Engineer: The target is a peptidase inhibitor family I36 protein from Pseudonocardiaceae: MRKNVMRALTAAGTAIAAIGLSMTPADAATGWDRCPNTYFCLFSGANGQGTIAYFHVGSPNLAGQGIDNAATSFWNRTVDNAFSLCDGYNGLEPHLTSVFFGAKGNLDPSVDNRASSVVQGPFNCHY

The starting nanobody, numbered sequentially along its chain, is: QVQLQESGGGLVQAGGSLRLSCAASGTIDDSNSVGWYRQAPGKERELVAGIFIRDYRYYADSVKGRFTISRDNAKNTVYLQMNSLKPEDTAVYYCAVAETAQPESPKDFAYWGQGTQVTVSS

Analyst: Every structure and binding effect here comes from computed models of the complex, with nothing measured.

Engineer: Quick sanity check on Y58L with P103S in the binder: gain, loss, or wash?

Analyst: A large predicted loss. In the parent, CDR2 residue Y58 lies against target G121, P122 and N124, hydrogen bonding to the last, while CDR3 residue P103 meets target F100 and F123. The mutant has no reliable pose, and either substitution could be responsible.

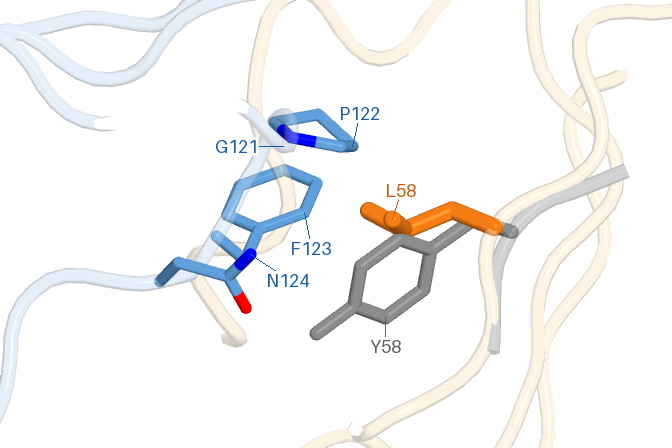
Y58L is overlaid on the parent's pose, old side chain gray and new orange, with target G121, P122, F123 and N124 blue. Each close-up shows one of several predicted models, with close polar atoms joined by dashes; the description keeps to bonds found in a majority of the models.

Engineer: Does Q102I with E104W raise, lower, or preserve binding?

Analyst: It sharply lowers predicted binding. Binder Q102 rests on target F100, and binder E104 hydrogen bonds through its backbone to target H95 and S98. Bulky hydrophobic replacements may disturb this CDR3 stretch, though the mutant's placement is uncertain.

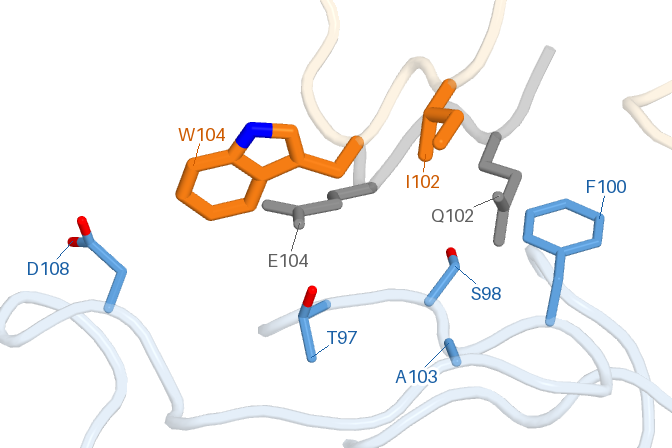
E104W and Q102I are overlaid near target T97, S98 and F100.

Engineer: With A101S and E104R, would the complex be more or less stable?

Analyst: More stable in the model, so this becomes the parent. Binder position 101 makes no steady contact either way, and R104 keeps the backbone bonds to target H95 and S98. Binder Y56 and Y58 even lose packing against target P122 and N124, respectively, so the contacts don't explain the gain.

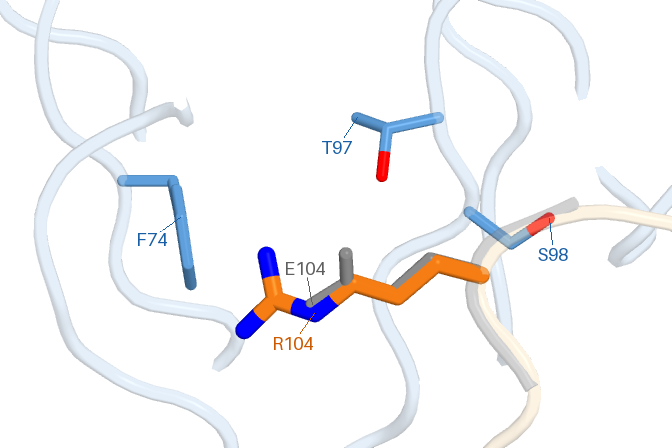
E104R is shown with target F74, T97 and S98.

Engineer: Tell me whether Y56V with Y58E binds better or worse than this parent.

Analyst: Far worse, by prediction. Binder Y56 spans target D80, A82, F100 and F101, whereas valine reaches only F101. Glutamate at 58 keeps target P122 but loses G121 and the N124 hydrogen bond. Binder R54 gains a bond to the target's V79 backbone, apparently too little compensation.

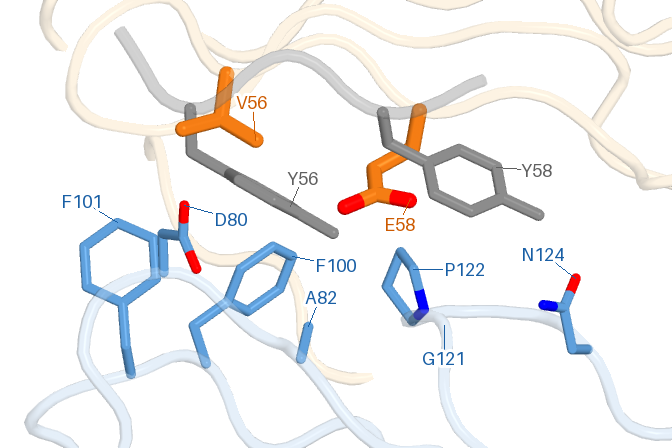
Y56V and Y58E are shown with target D80, A82, F100, F101, P122 and N124.

Engineer: Would I53Y with Y58L be worth keeping?

Analyst: No, predicted binding declines steeply. Binder I53 sits against target F100 and F101, where tyrosine may be too large, and leucine at 58 lacks a hydrogen-bonding side chain. Without a dependable pose, both explanations are tentative.

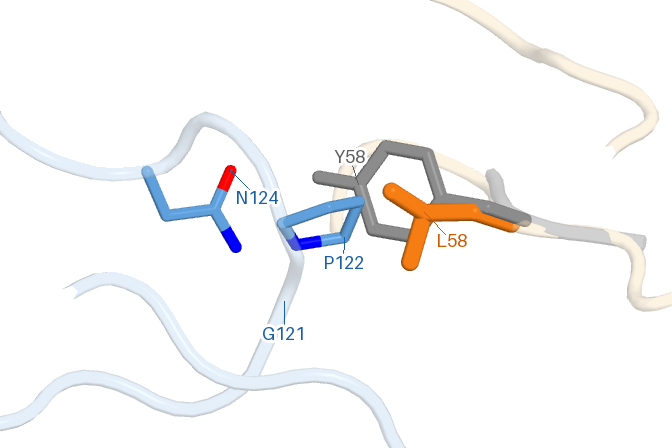
Y58L is shown with target G121, P122 and N124.

Engineer: F52A with S105F: gain, loss, or wash?

Analyst: A heavy computed loss, with no settled pose. Binder F52 contacts target F100, P122 and F123, a hydrophobic patch that alanine probably cannot cover. Binder S105 only grazes target H95 and F123, and whether a ring fits there is unclear.

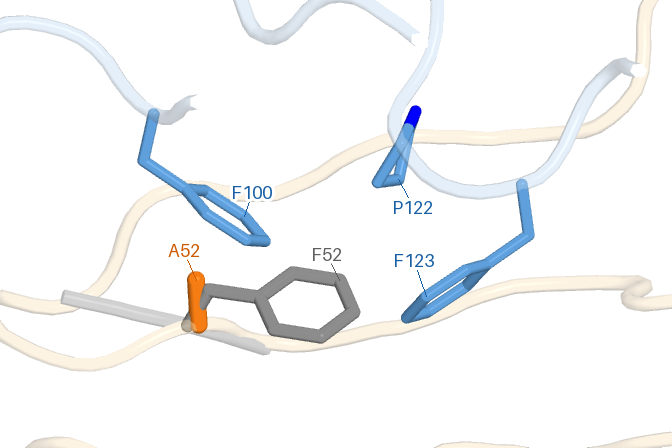
F52A is overlaid near target F100, P122 and F123.

Engineer: Indicate whether F52W with R54P raises, lowers, or preserves binding.

Analyst: It greatly lowers modelled binding and leaves the docking uncertain. Tryptophan stays aromatic but may overfill the space binder F52 occupies. Proline removes the arginine side chain that lies against target F101 and could distort CDR2.

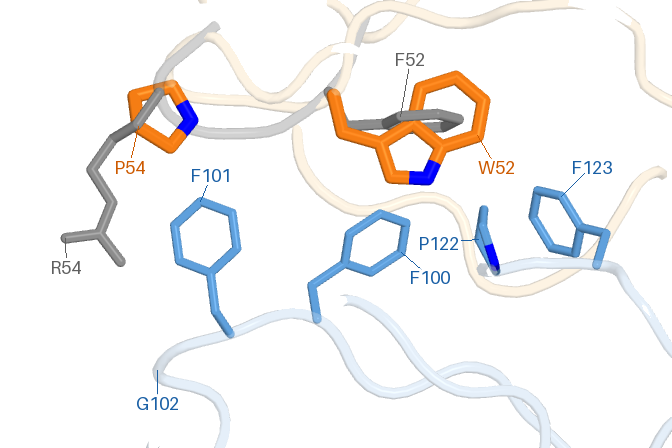
F52W and R54P are overlaid near target F100, F101, P122 and F123.

Engineer: If Y58K and P103L went in, would the complex be more or less stable?

Analyst: Much less stable, the prediction says, with no trustworthy pose. Lysine replaces the ring against target G121 and P122. Leucine could in principle suit target F100 and F123, but it lacks the backbone constraint with which proline may shape CDR3.

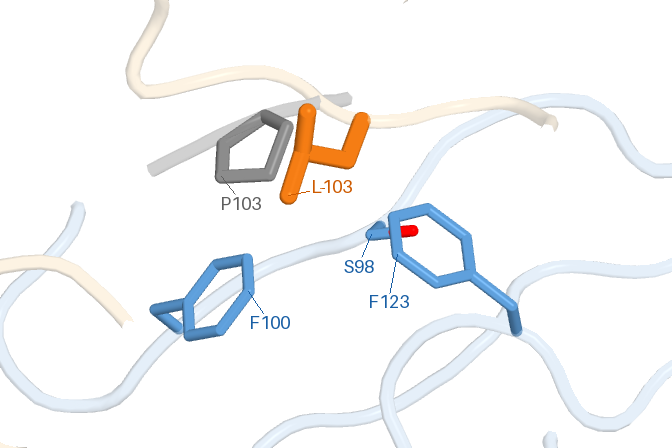
P103L is overlaid near target S98, F100 and F123.

Engineer: Is R54Q with Y56D better or worse than the parent?

Analyst: Predicted binding is far worse. Both original residues touch target F101. Aspartate gives up the tyrosine's broad surface and might repel nearby target D80, although the mutant cannot be placed reliably.

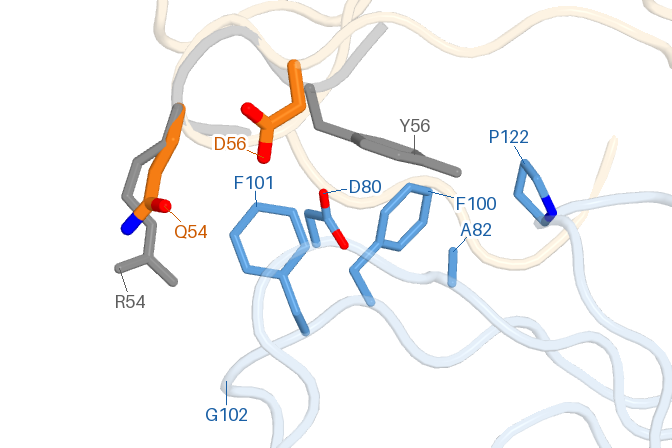
Y56D and R54Q are overlaid near target D80, A82, F100 and F101.

Engineer: If R104Y and S105M were adopted, would they be worth keeping?

Analyst: No, expected binding falls sharply. Binder Y104 keeps the backbone pairing with target S98 but bonds to T97 instead of H95, and binder M105 also meets target T97. The pose shifts, and binder F52, Y58 and P103 lose target P122, G121 and F123, respectively. The new contacts seem to cost more than they return.

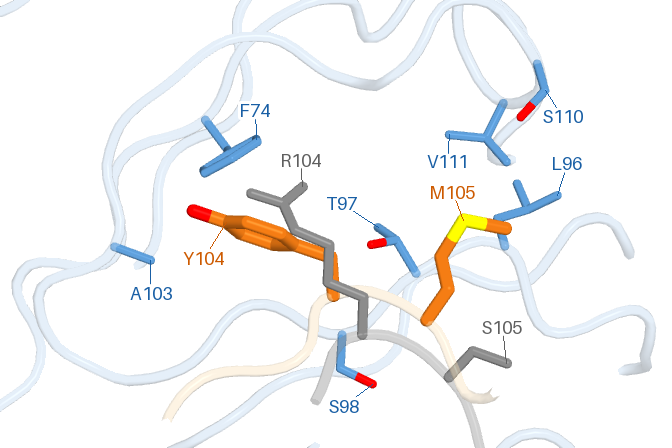
R104Y and S105M are shown with target L96, T97 and S98.

Engineer: Quick check on P103V with P106E: gain, loss, or wash?

Analyst: A large loss in the model, which finds no convincing pose. Binder P103 touches target F100, binder P106 touches target H95, and both meet target F123. Replacing both prolines plausibly loosens CDR3 while putting a charge beside a hydrophobic ring.

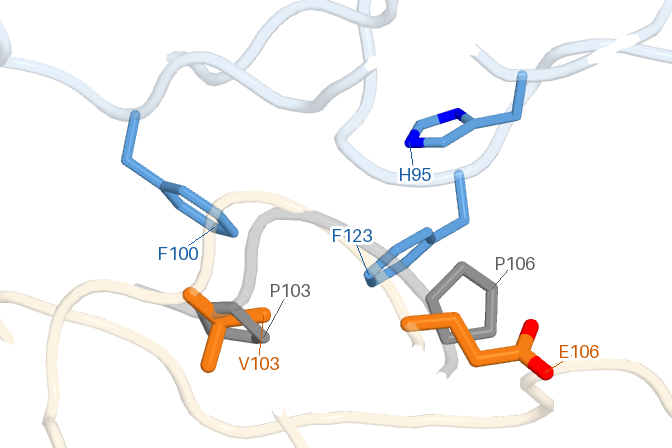
P103V and P106E are shown with target H95, F100 and F123.

Engineer: Does Y56L with P103I raise, lower, or preserve binding?

Analyst: It lowers predicted binding severely. The parent's tyrosine and proline both adjoin target F100, and both replacements are hydrophobic. That suggests shape matters at one or both positions, but the mutant's contacts are unresolved.

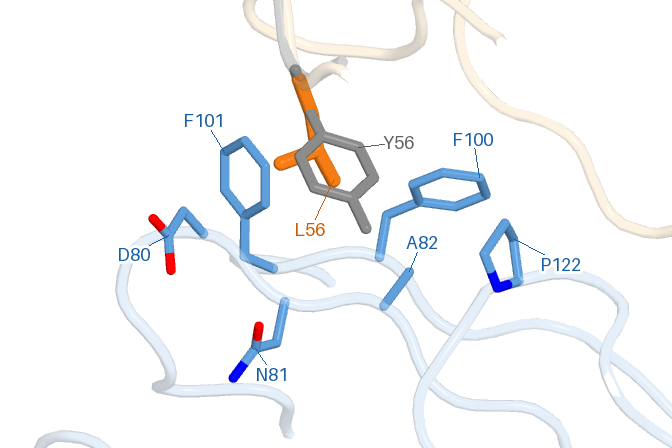
Y56L is overlaid near target D80, A82, F100 and F101.

Engineer: Would R54H with Y56G make the complex more or less stable?

Analyst: Far less stable as modelled, and the binder docks differently. Its H54 now meets target F74, A103, K104 and G105 and bonds to the N106 backbone, while its G56 merely brushes target F100, F101 and A103. Losing the tyrosine may remove an anchor for the original pose.

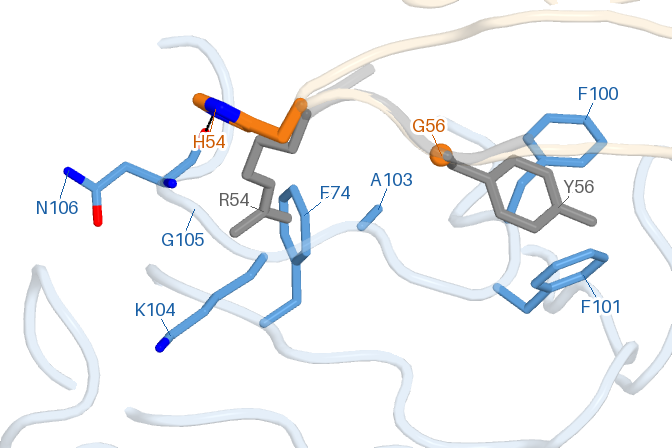
R54H and Y56G are shown with the parent laid onto the mutant's pose, near target F74, F101, K104 and N106.

Engineer: Tell me whether R54Q with Y56E leaves binding better or worse.

Analyst: Much worse in the prediction, with no clear docking. Glutamate reaches further than aspartate but still offers no ring to target F100 and F101, and brings the same charge near target D80. Both acidic mutants also carry R54Q, so its share is unknown.

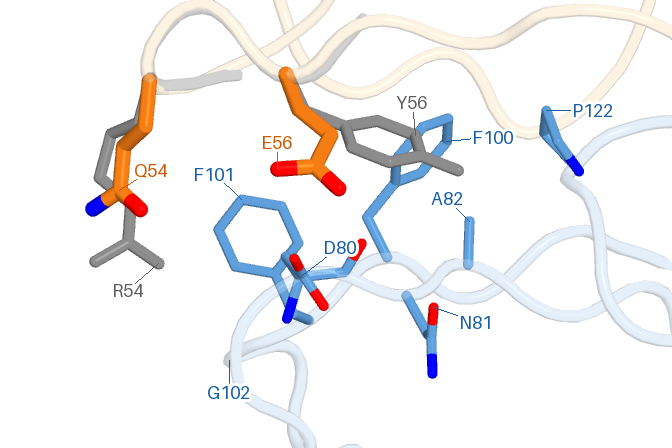
Y56E and R54Q are overlaid near target D80, A82, F100 and F101.

Engineer: Is Q102M with R104W worth adopting?

Analyst: No, computed binding drops a long way. The parent's contacts here, with target F100, H95 and S98, give way to an uncertain pose. Tryptophan at 104 again accompanies a loss, perhaps by hindering the backbone pairing, but again position 102 changes too.

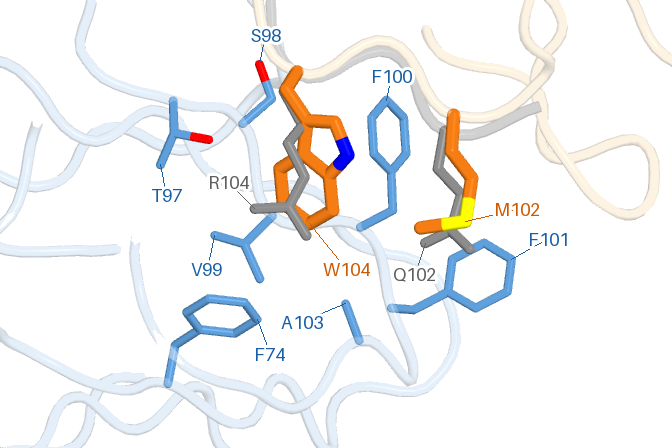
R104W and Q102M are shown with target F74, T97, S98 and F100.

Engineer: S33A with Y58G: gain, loss, or wash?

Analyst: A predicted gain, making this the new parent. CDR1 position 33 has no steady contact before or after, and glycine gives up the tyrosine's contacts. However, the binder's Y59 backbone and framework D61 now hydrogen bond to target N124, and its Y56 regains target P122. Removing the side chain may allow an approach that leucine, glutamate and lysine don't, though S33A could contribute.

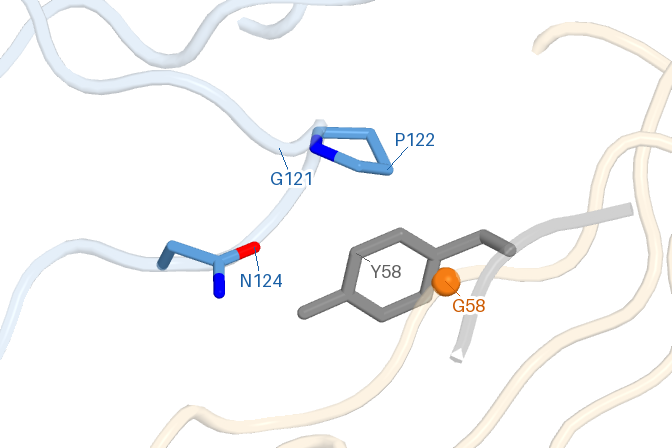
Y58G is shown with target G121, P122 and N124.

Engineer: Indicate whether S105A with F109Y raises, lowers, or preserves binding.

Analyst: It strongly lowers expected binding. Alanine, like serine, only skims target H95 and F123. Binder F109 packs against target F123, but tyrosine hardly reaches it, and binder P103 loses target F100. The added hydroxyl may be unwelcome in this hydrophobic cluster, though it isn't tested alone.

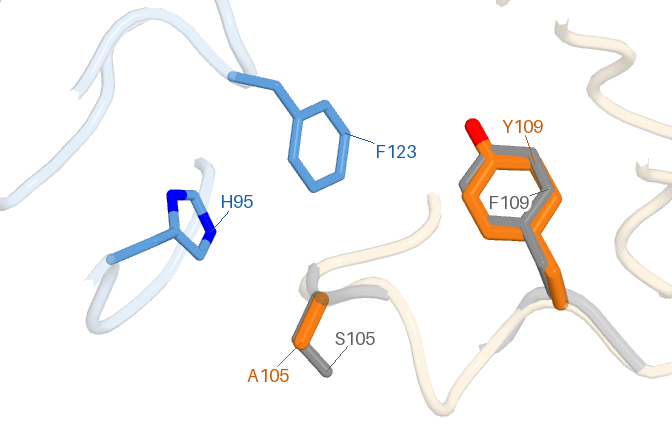
S105A and F109Y are shown with target H95 and F123.

Engineer: With Y59H and R104G, would the complex be more or less stable?

Analyst: Much less stable, by prediction. Binder positions 59 and 61 both lose their bonds to target N124. Binder G104 retains the backbone bonds to target H95 and S98, yet neighbouring binder P103 loses target F123, perhaps because glycine loosens the loop. Either substitution could drive the decline.

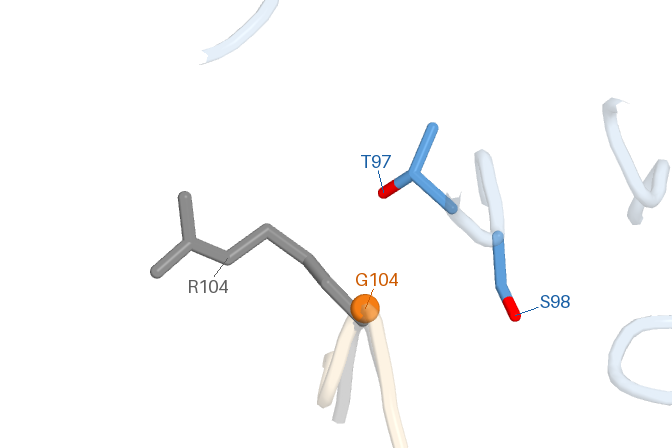
R104G is shown with target T97 and S98.

Engineer: Which design comes out best overall?

Analyst: The one carrying S33A, Y58G, A101S and E104R. Its interface is confidently modelled, and it is predicted to bind far better than the start: QVQLQESGGGLVQAGGSLRLSCAASGTIDDSNAVGWYRQAPGKERELVAGIFIRDYRGYADSVKGRFTISRDNAKNTVYLQMNSLKPEDTAVYYCAVAETSQPRSPKDFAYWGQGTQVTVSS

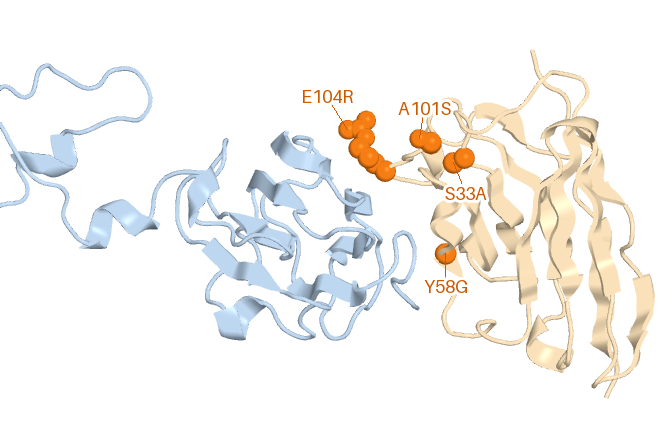
The final complex shows the target in pale blue and the binder in pale orange, with S33A, Y58G, A101S and E104R as orange spheres.

Engineer: What does this target want from a binder?

Analyst: The predictions favor close hydrophobic cover of target F100, F101, P122 and F123. The binder supplies aromatic F52 and Y56 and branched I53 from CDR2, rigid P103 and P106 and nonpolar F109 from CDR3, and framework L47. Its long polar R54 and Q102 also lie against the target's rings.

Hydrogen bonds complete the modelled interface. Binder position 104, best as arginine alongside S101, offers its backbone to target H95 and S98. Binder Y59 and D61 engage target N124 when glycine occupies 58 alongside A33.

The predictions disfavor resizing binder F52, putting smaller or acidic residues at 56, replacing the CDR3 prolines, placing aromatics or glycine at 104, and adding a hydroxyl at 109. Because every mutant carries two substitutions, each single-position preference remains an inference.